Mutating a nanobody against an AsnC/Lrp family protein

The target is an AsnC/Lrp transcription regulator ligand binding domain-containing protein from Alphaproteobacteria.

Target sequence: MRRLFVQIKCKLGLWRGIANEIAIKELHSEIYSNNGEYDIVTKTYLENFNEAPNLVSKMMSNIEGIEKTSTMFAFDPF

Starting nanobody binder, numbered sequentially: DVQLQASGGGSVQAGGSLRLSCVASQNIISRASFGWYRQVPGSQRERVALIGGDRIIYAGSVEGRFTISRDNAKNSIYLQMNNLKPEDSAVYYCRALLFPVYWGQGTQVTVSS

All structures and outcomes here are computed, so each answer reflects a prediction rather than an assay.

1. If the binder adopted p.Leu97Pro + p.Leu98Trp, would the pair be worth keeping? Prediction: No, binding declines relative to the starting design, which remains the reference. In the binder's CDR3, Leu97 makes a backbone hydrogen bond to target Ser29, and Leu98 rests against target Met1 and Tyr45. The variant cannot be placed reliably. Proline may distort the backbone, or tryptophan may be too bulky.

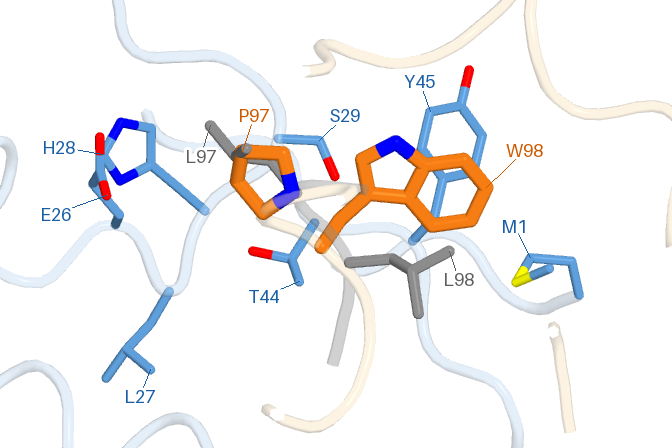
p.Leu97Pro + p.Leu98Trp overlaid on the earlier pose, with old side chains gray, new ones orange and target residues, including Met1, Ser29 and Tyr45, blue. In every panel, a dashed line is a polar contact in that particular model; some don't hold up in repeat predictions, and the text doesn't count them.

2. Is p.Ala32Ser harmful or helpful to the complex? Prediction: Neither; it is roughly neutral, and the reference stays. Binder Ala32 in CDR1 lies against target Tyr45, whereas serine only grazes it, suggesting that this small contact contributes little.

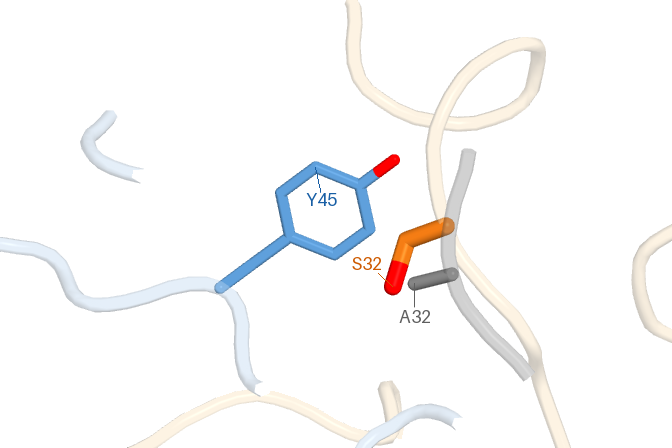
p.Ala32Ser beside target Tyr45.

3. Is p.Arg31Val + p.Pro100Arg a gain, a loss or neutral for binding? Prediction: A loss, so neither is kept. Binder Arg31 touches target Tyr45 and hydrogen-bonds to it through the backbone, while binder Pro100 meets target Glu47 and Glu51. Valine removes a positive charge near target Arg3, but the variant's pose is uncertain, and either mutation could be responsible.

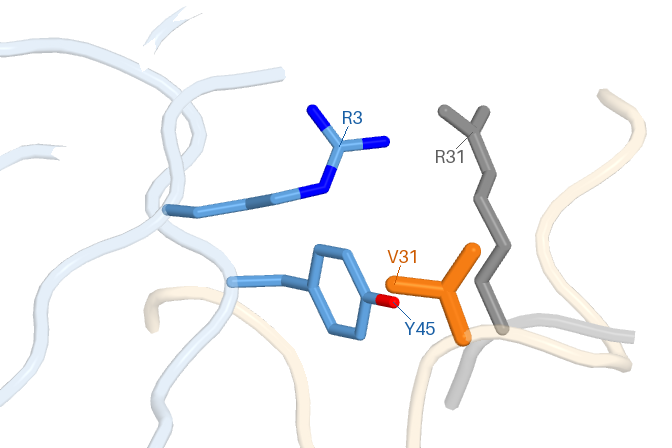
p.Arg31Val overlaid on the earlier pose, near target Arg3 and Tyr45.

4. Is p.Arg31Lys + p.Ala32Leu worse at binding than the reference? Prediction: No, it is better, and becomes the reference. Binder Lys31 only brushes target Tyr45, losing the backbone hydrogen bond but escaping the like charge of target Arg3. Binder Leu32 reaches target Met1 as well as Tyr45. Added hydrophobic contact or reduced repulsion may explain the gain, though the two are not separated.

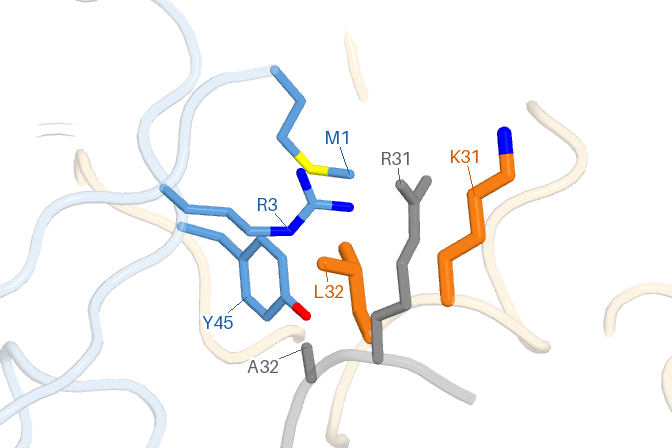
p.Arg31Lys + p.Ala32Leu with target Met1, Arg3 and Tyr45.

5. Would p.Phe99Trp compromise the binder's hold? Prediction: Yes, severely, and it is discarded. Binder Phe99 nestles among target Leu27, Leu46, Glu51, Asn54, Leu55 and Lys58, pairing its backbone with those of target Tyr45 and Glu47. The variant has no dependable pose, perhaps because the larger ring does not fit.

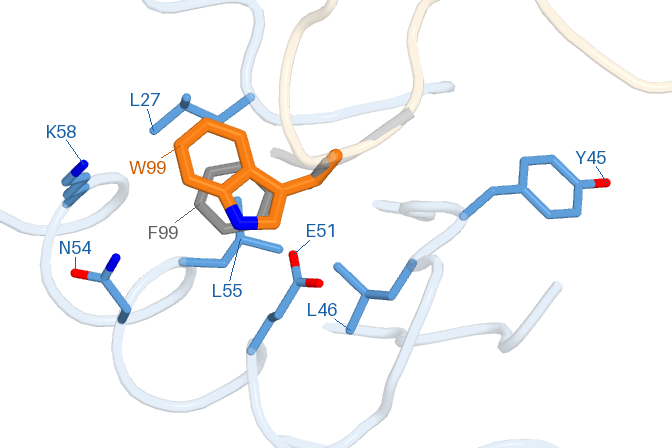
p.Phe99Trp among target Leu27, Leu46, Leu55 and their neighbours.

6. If p.Leu97Phe were adopted, would it be worth keeping? Prediction: Yes, binding improves, and it joins the reference. Binder Phe97 keeps the backbone hydrogen bond to target Ser29 but loses leucine's packing there, while binder Lys31 gains contact with target Met1. These contacts do not clearly explain the improvement.

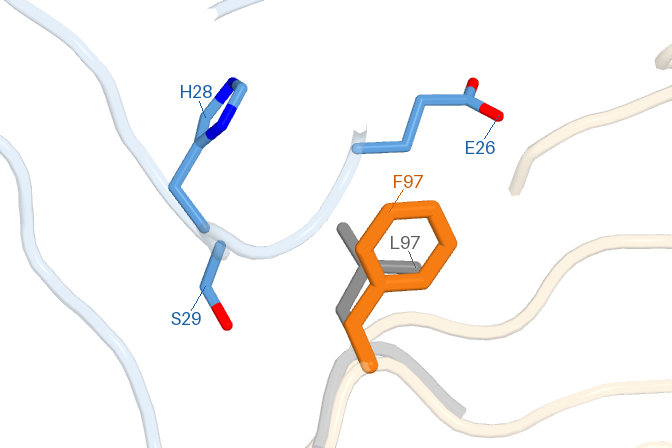
p.Leu97Phe with target Glu26, His28 and Ser29.

7. Is p.Leu32Tyr + p.Phe99Lys harmful or helpful? Prediction: Very harmful; the reference stands. Binder Leu32 touches target Met1 and Tyr45, and binder Phe99 lies among target leucines, but no reliable arrangement emerges for the variant. A charged lysine probably suits those leucines poorly, although tyrosine may also contribute.

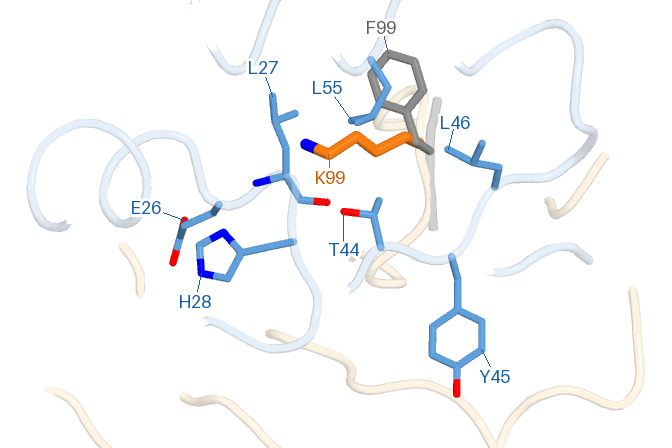
p.Phe99Lys overlaid on the earlier pose, near target Leu27, Leu46 and Leu55.

8. Does p.Leu98Val + p.Pro100Leu count as a gain, a loss or neutral? Prediction: A large loss, and both are dropped. Binder Leu98 contacts target Met1 and Tyr45 through Glu47, and binder Pro100 contacts target Glu47 and Glu51. The variant's placement is unresolved. Valine may be too short, or losing proline may loosen the loop.

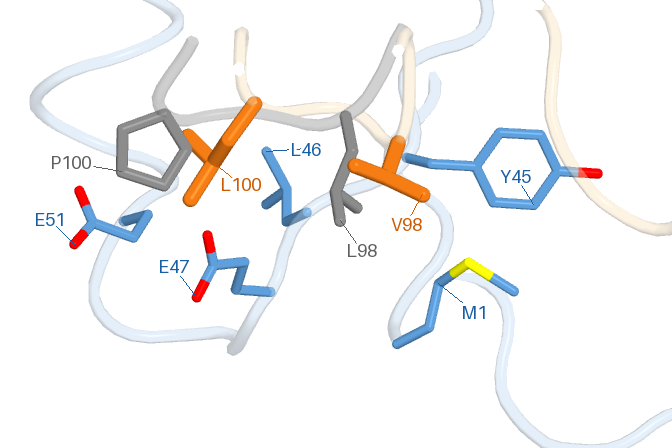
p.Leu98Val + p.Pro100Leu overlaid on the earlier pose, near target Met1, Tyr45 and Glu47.

9. Does p.Arg55Tyr bind worse than the reference? Prediction: No, far better, and it is carried forward. Binder Arg55 in CDR2 has no stable target contact, whereas tyrosine lies against target Ala23 and Ile31 and hydrogen-bonds to target His28. A ring with a hydroxyl plausibly suits this mixed nonpolar and polar patch. The pose also shifts: binder Lys31 and Leu32 leave target Met1, Lys31 meets target Glu30 and Tyr32, and binder Ile29 reaches target Tyr45.

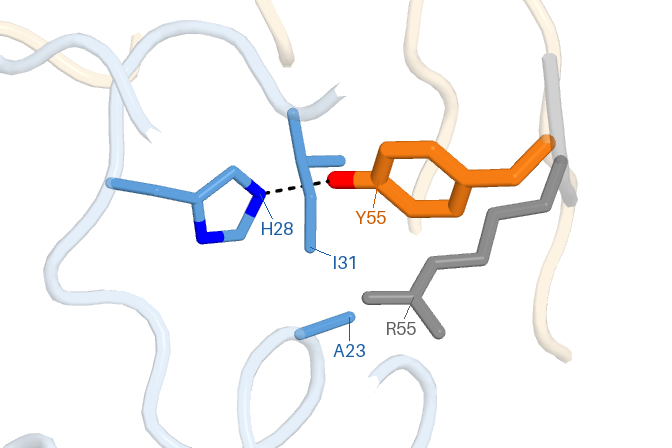
p.Arg55Tyr with target Ala23, His28 and Ile31, the old binder overlaid on the new pose.

10. Would p.Leu98Met weaken the hold on the target? Prediction: Unlikely; the hold stays about the same, and leucine is retained. Both side chains contact target Met1 and Tyr45, consistent with their similar size and hydrophobic character.

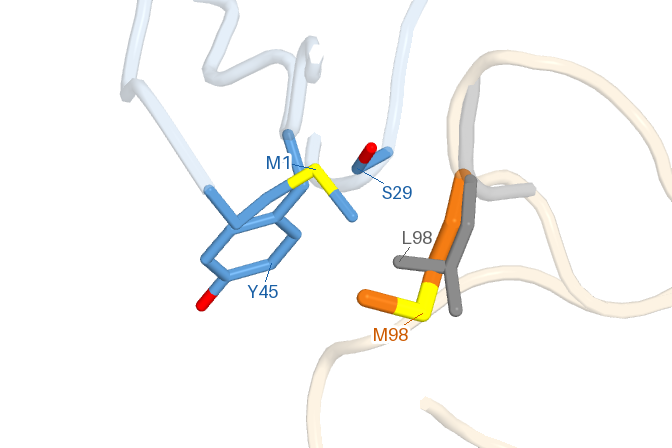
p.Leu98Met with target Met1, Ser29 and Tyr45.

11. Would p.Leu98Pro + p.Phe99Arg be worth adopting? Prediction: No, binding declines sharply. In a shifted pose, binder residue 98 trades target Met1 and Tyr45 for Leu27, His28 and Ser29. Binder Arg99 finds no lasting partner, forfeiting phenylalanine's backbone hydrogen bonds and its packing against target Leu27, Thr44 and Leu46. Losing that anchor probably matters, though either mutation could dislodge it.

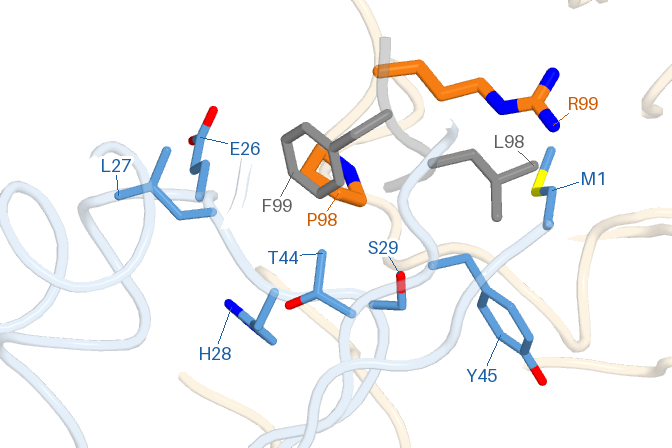
p.Leu98Pro + p.Phe99Arg near target Met1, Leu27, Ser29 and Tyr45.

12. Does p.Pro100Thr + p.Val101Arg harm or help the complex? Prediction: It harms it greatly and is set aside. Binder Thr100 loses proline's contact with target Glu47. Binder Arg101, replacing a valine with no consistent contact, merely skims target Glu26 without a salt bridge. Binder Leu98 also loses target Met1, and binder Phe99 trades target Leu27 for packing against Tyr45 and Glu47, suggesting a disturbed loop.

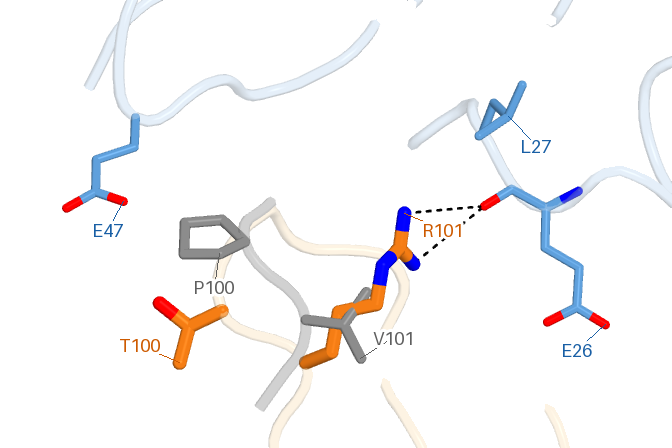
p.Pro100Thr + p.Val101Arg with target Glu26, Leu27 and Glu47.

13. Which label fits p.Leu32Phe + p.Tyr55Thr: gain, loss or neutral? Prediction: Loss, and a large one, leaving the reference unchanged. Binder Leu32 sits against target Ser29 and Tyr45, where phenylalanine might be crowded. Threonine may be too short to replace binder Tyr55 at target Ala23, His28 and Ile31. Without a trustworthy pose, both explanations remain tentative.

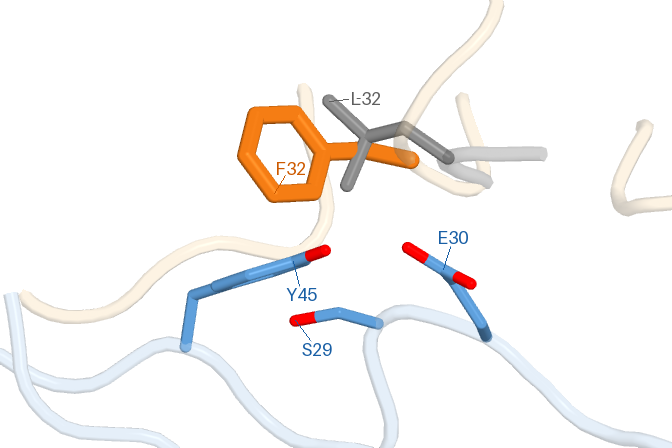
p.Leu32Phe overlaid on the earlier pose, near target Ser29, Glu30 and Tyr45.

14. Is p.Tyr55Ile worse at binding than the reference? Prediction: Yes, worse, so tyrosine stays. Binder Ile55 still touches target Ile31 and exchanges target Ala23 for Ala19, but its side chain cannot hydrogen-bond to target His28. New contacts elsewhere, including a hydrogen bond from binder Asp54 to target Ser33, apparently do not make up for the missing ring and hydroxyl.

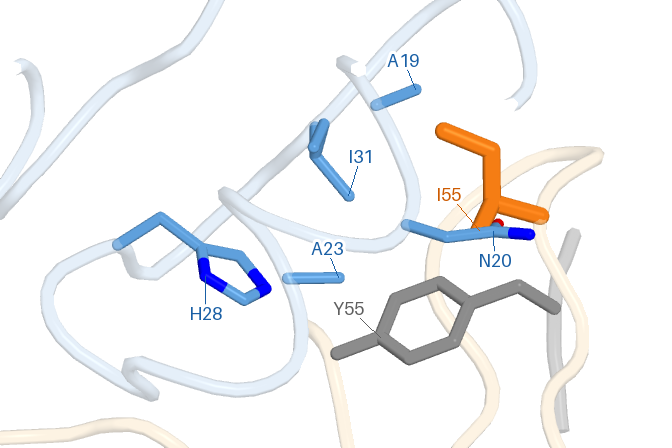
p.Tyr55Ile near target Ala19, Ala23, His28 and Ile31.

15. Would p.Pro100Leu alone compromise the hold? Prediction: Yes, severely, and proline is kept. Binder Pro100 rests against target Glu47, while the leucine variant has no convincing pose. So large an effect from so modest a contact suggests that proline's rigidity helps shape CDR3.

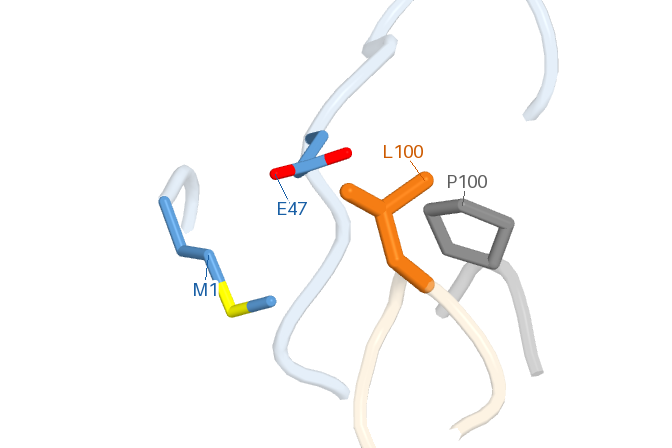
p.Pro100Leu overlaid on the earlier pose, near target Met1 and Glu47.

16. If p.Lys31Arg + p.Ser33Thr were adopted, would the pair be worth keeping? Prediction: Not especially; binding barely changes, and the reference stays. Binder Arg31 keeps lysine's contacts with target Glu30 and Tyr32 and adds a hydrogen bond to the latter. Binder Thr33 preserves serine's hydrogen bonds to the target Ser29 backbone but loses the one to target His28. These changes may offset each other.

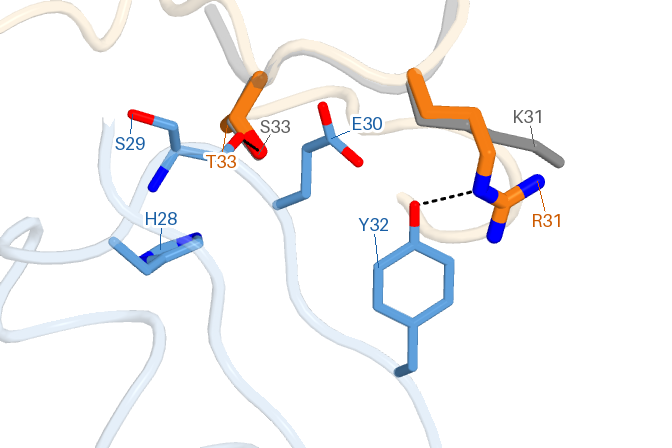
p.Lys31Arg + p.Ser33Thr with target His28, Ser29, Glu30 and Tyr32.

17. Is p.Phe97Tyr harmful or helpful? Prediction: Very harmful, so phenylalanine remains. Binder Phe97 lies against target Glu26 and His28. Tyrosine keeps the Glu26 contact and the backbone hydrogen bond to target Ser29, but leans on Ser29 instead of His28. The pose shifts, separating binder Ile29 from target Tyr45 and binder Lys31 from target Glu30 and Tyr32. The added hydroxyl may not fit the reference arrangement.

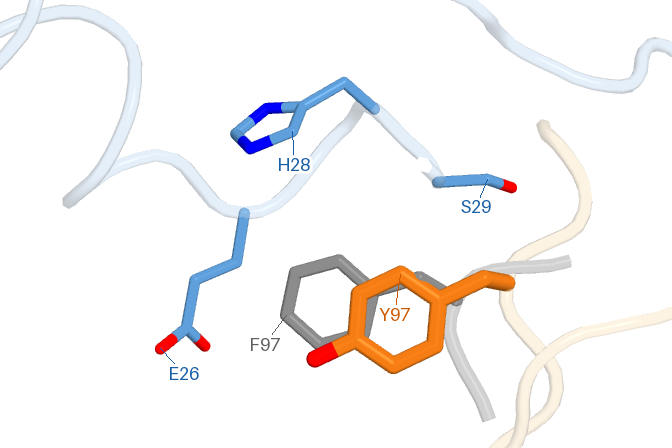
p.Phe97Tyr with target Glu26, His28 and Ser29.

The best design overall carries p.Arg31Lys + p.Ala32Leu + p.Arg55Tyr + p.Leu97Phe, from rounds 4, 6 and 9. It is predicted to bind far better than the start, with a confidently modelled interface.

Final sequence: DVQLQASGGGSVQAGGSLRLSCVASQNIISKLSFGWYRQVPGSQRERVALIGGDYIIYAGSVEGRFTISRDNAKNSIYLQMNNLKPEDSAVYYCRAFLFPVYWGQGTQVTVSS

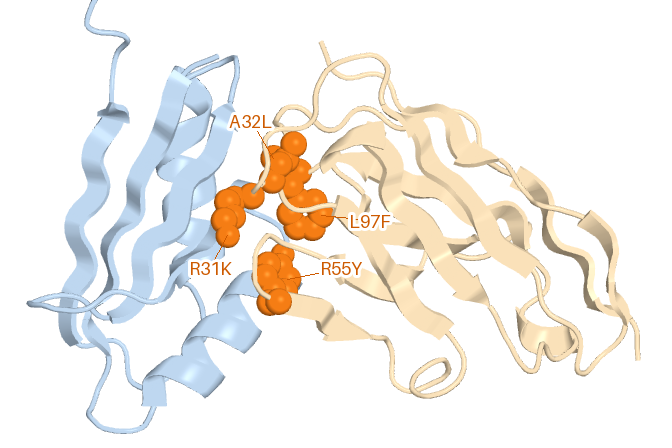
The final complex, with the target pale blue, the binder pale orange and side chains that differ from the start as orange spheres.

Against this target, the predictions favor a hydrophobic binder CDR3: Phe97 against target Glu26 and His28, leucine or methionine at 98 against target Met1 and Tyr45, Phe99 against target Leu27, Thr44 and Leu46, and Pro100 beside target Glu47. In CDR2 they favor Tyr55, which combines nonpolar packing with a hydrogen bond to target His28.

Binder CDR1 appears more tolerant. Lys31 and Leu32 are favored as a pair, and Arg31 with Thr33 does about as well as Lys31 with Ser33, both combinations bonding to the target Ser29 backbone. Binder Tyr37, Arg47 and Arg95 meet target Glu26 with a hydrogen bond and salt bridges, though no round tests them.

In the binder, the predictions argue against enlarging Phe97 to tyrosine or Phe99 to tryptophan, replacing Pro100, or shrinking Tyr55. Charge at 99 and proline at 97 or 98 also look unfavorable, but appear only alongside other mutations.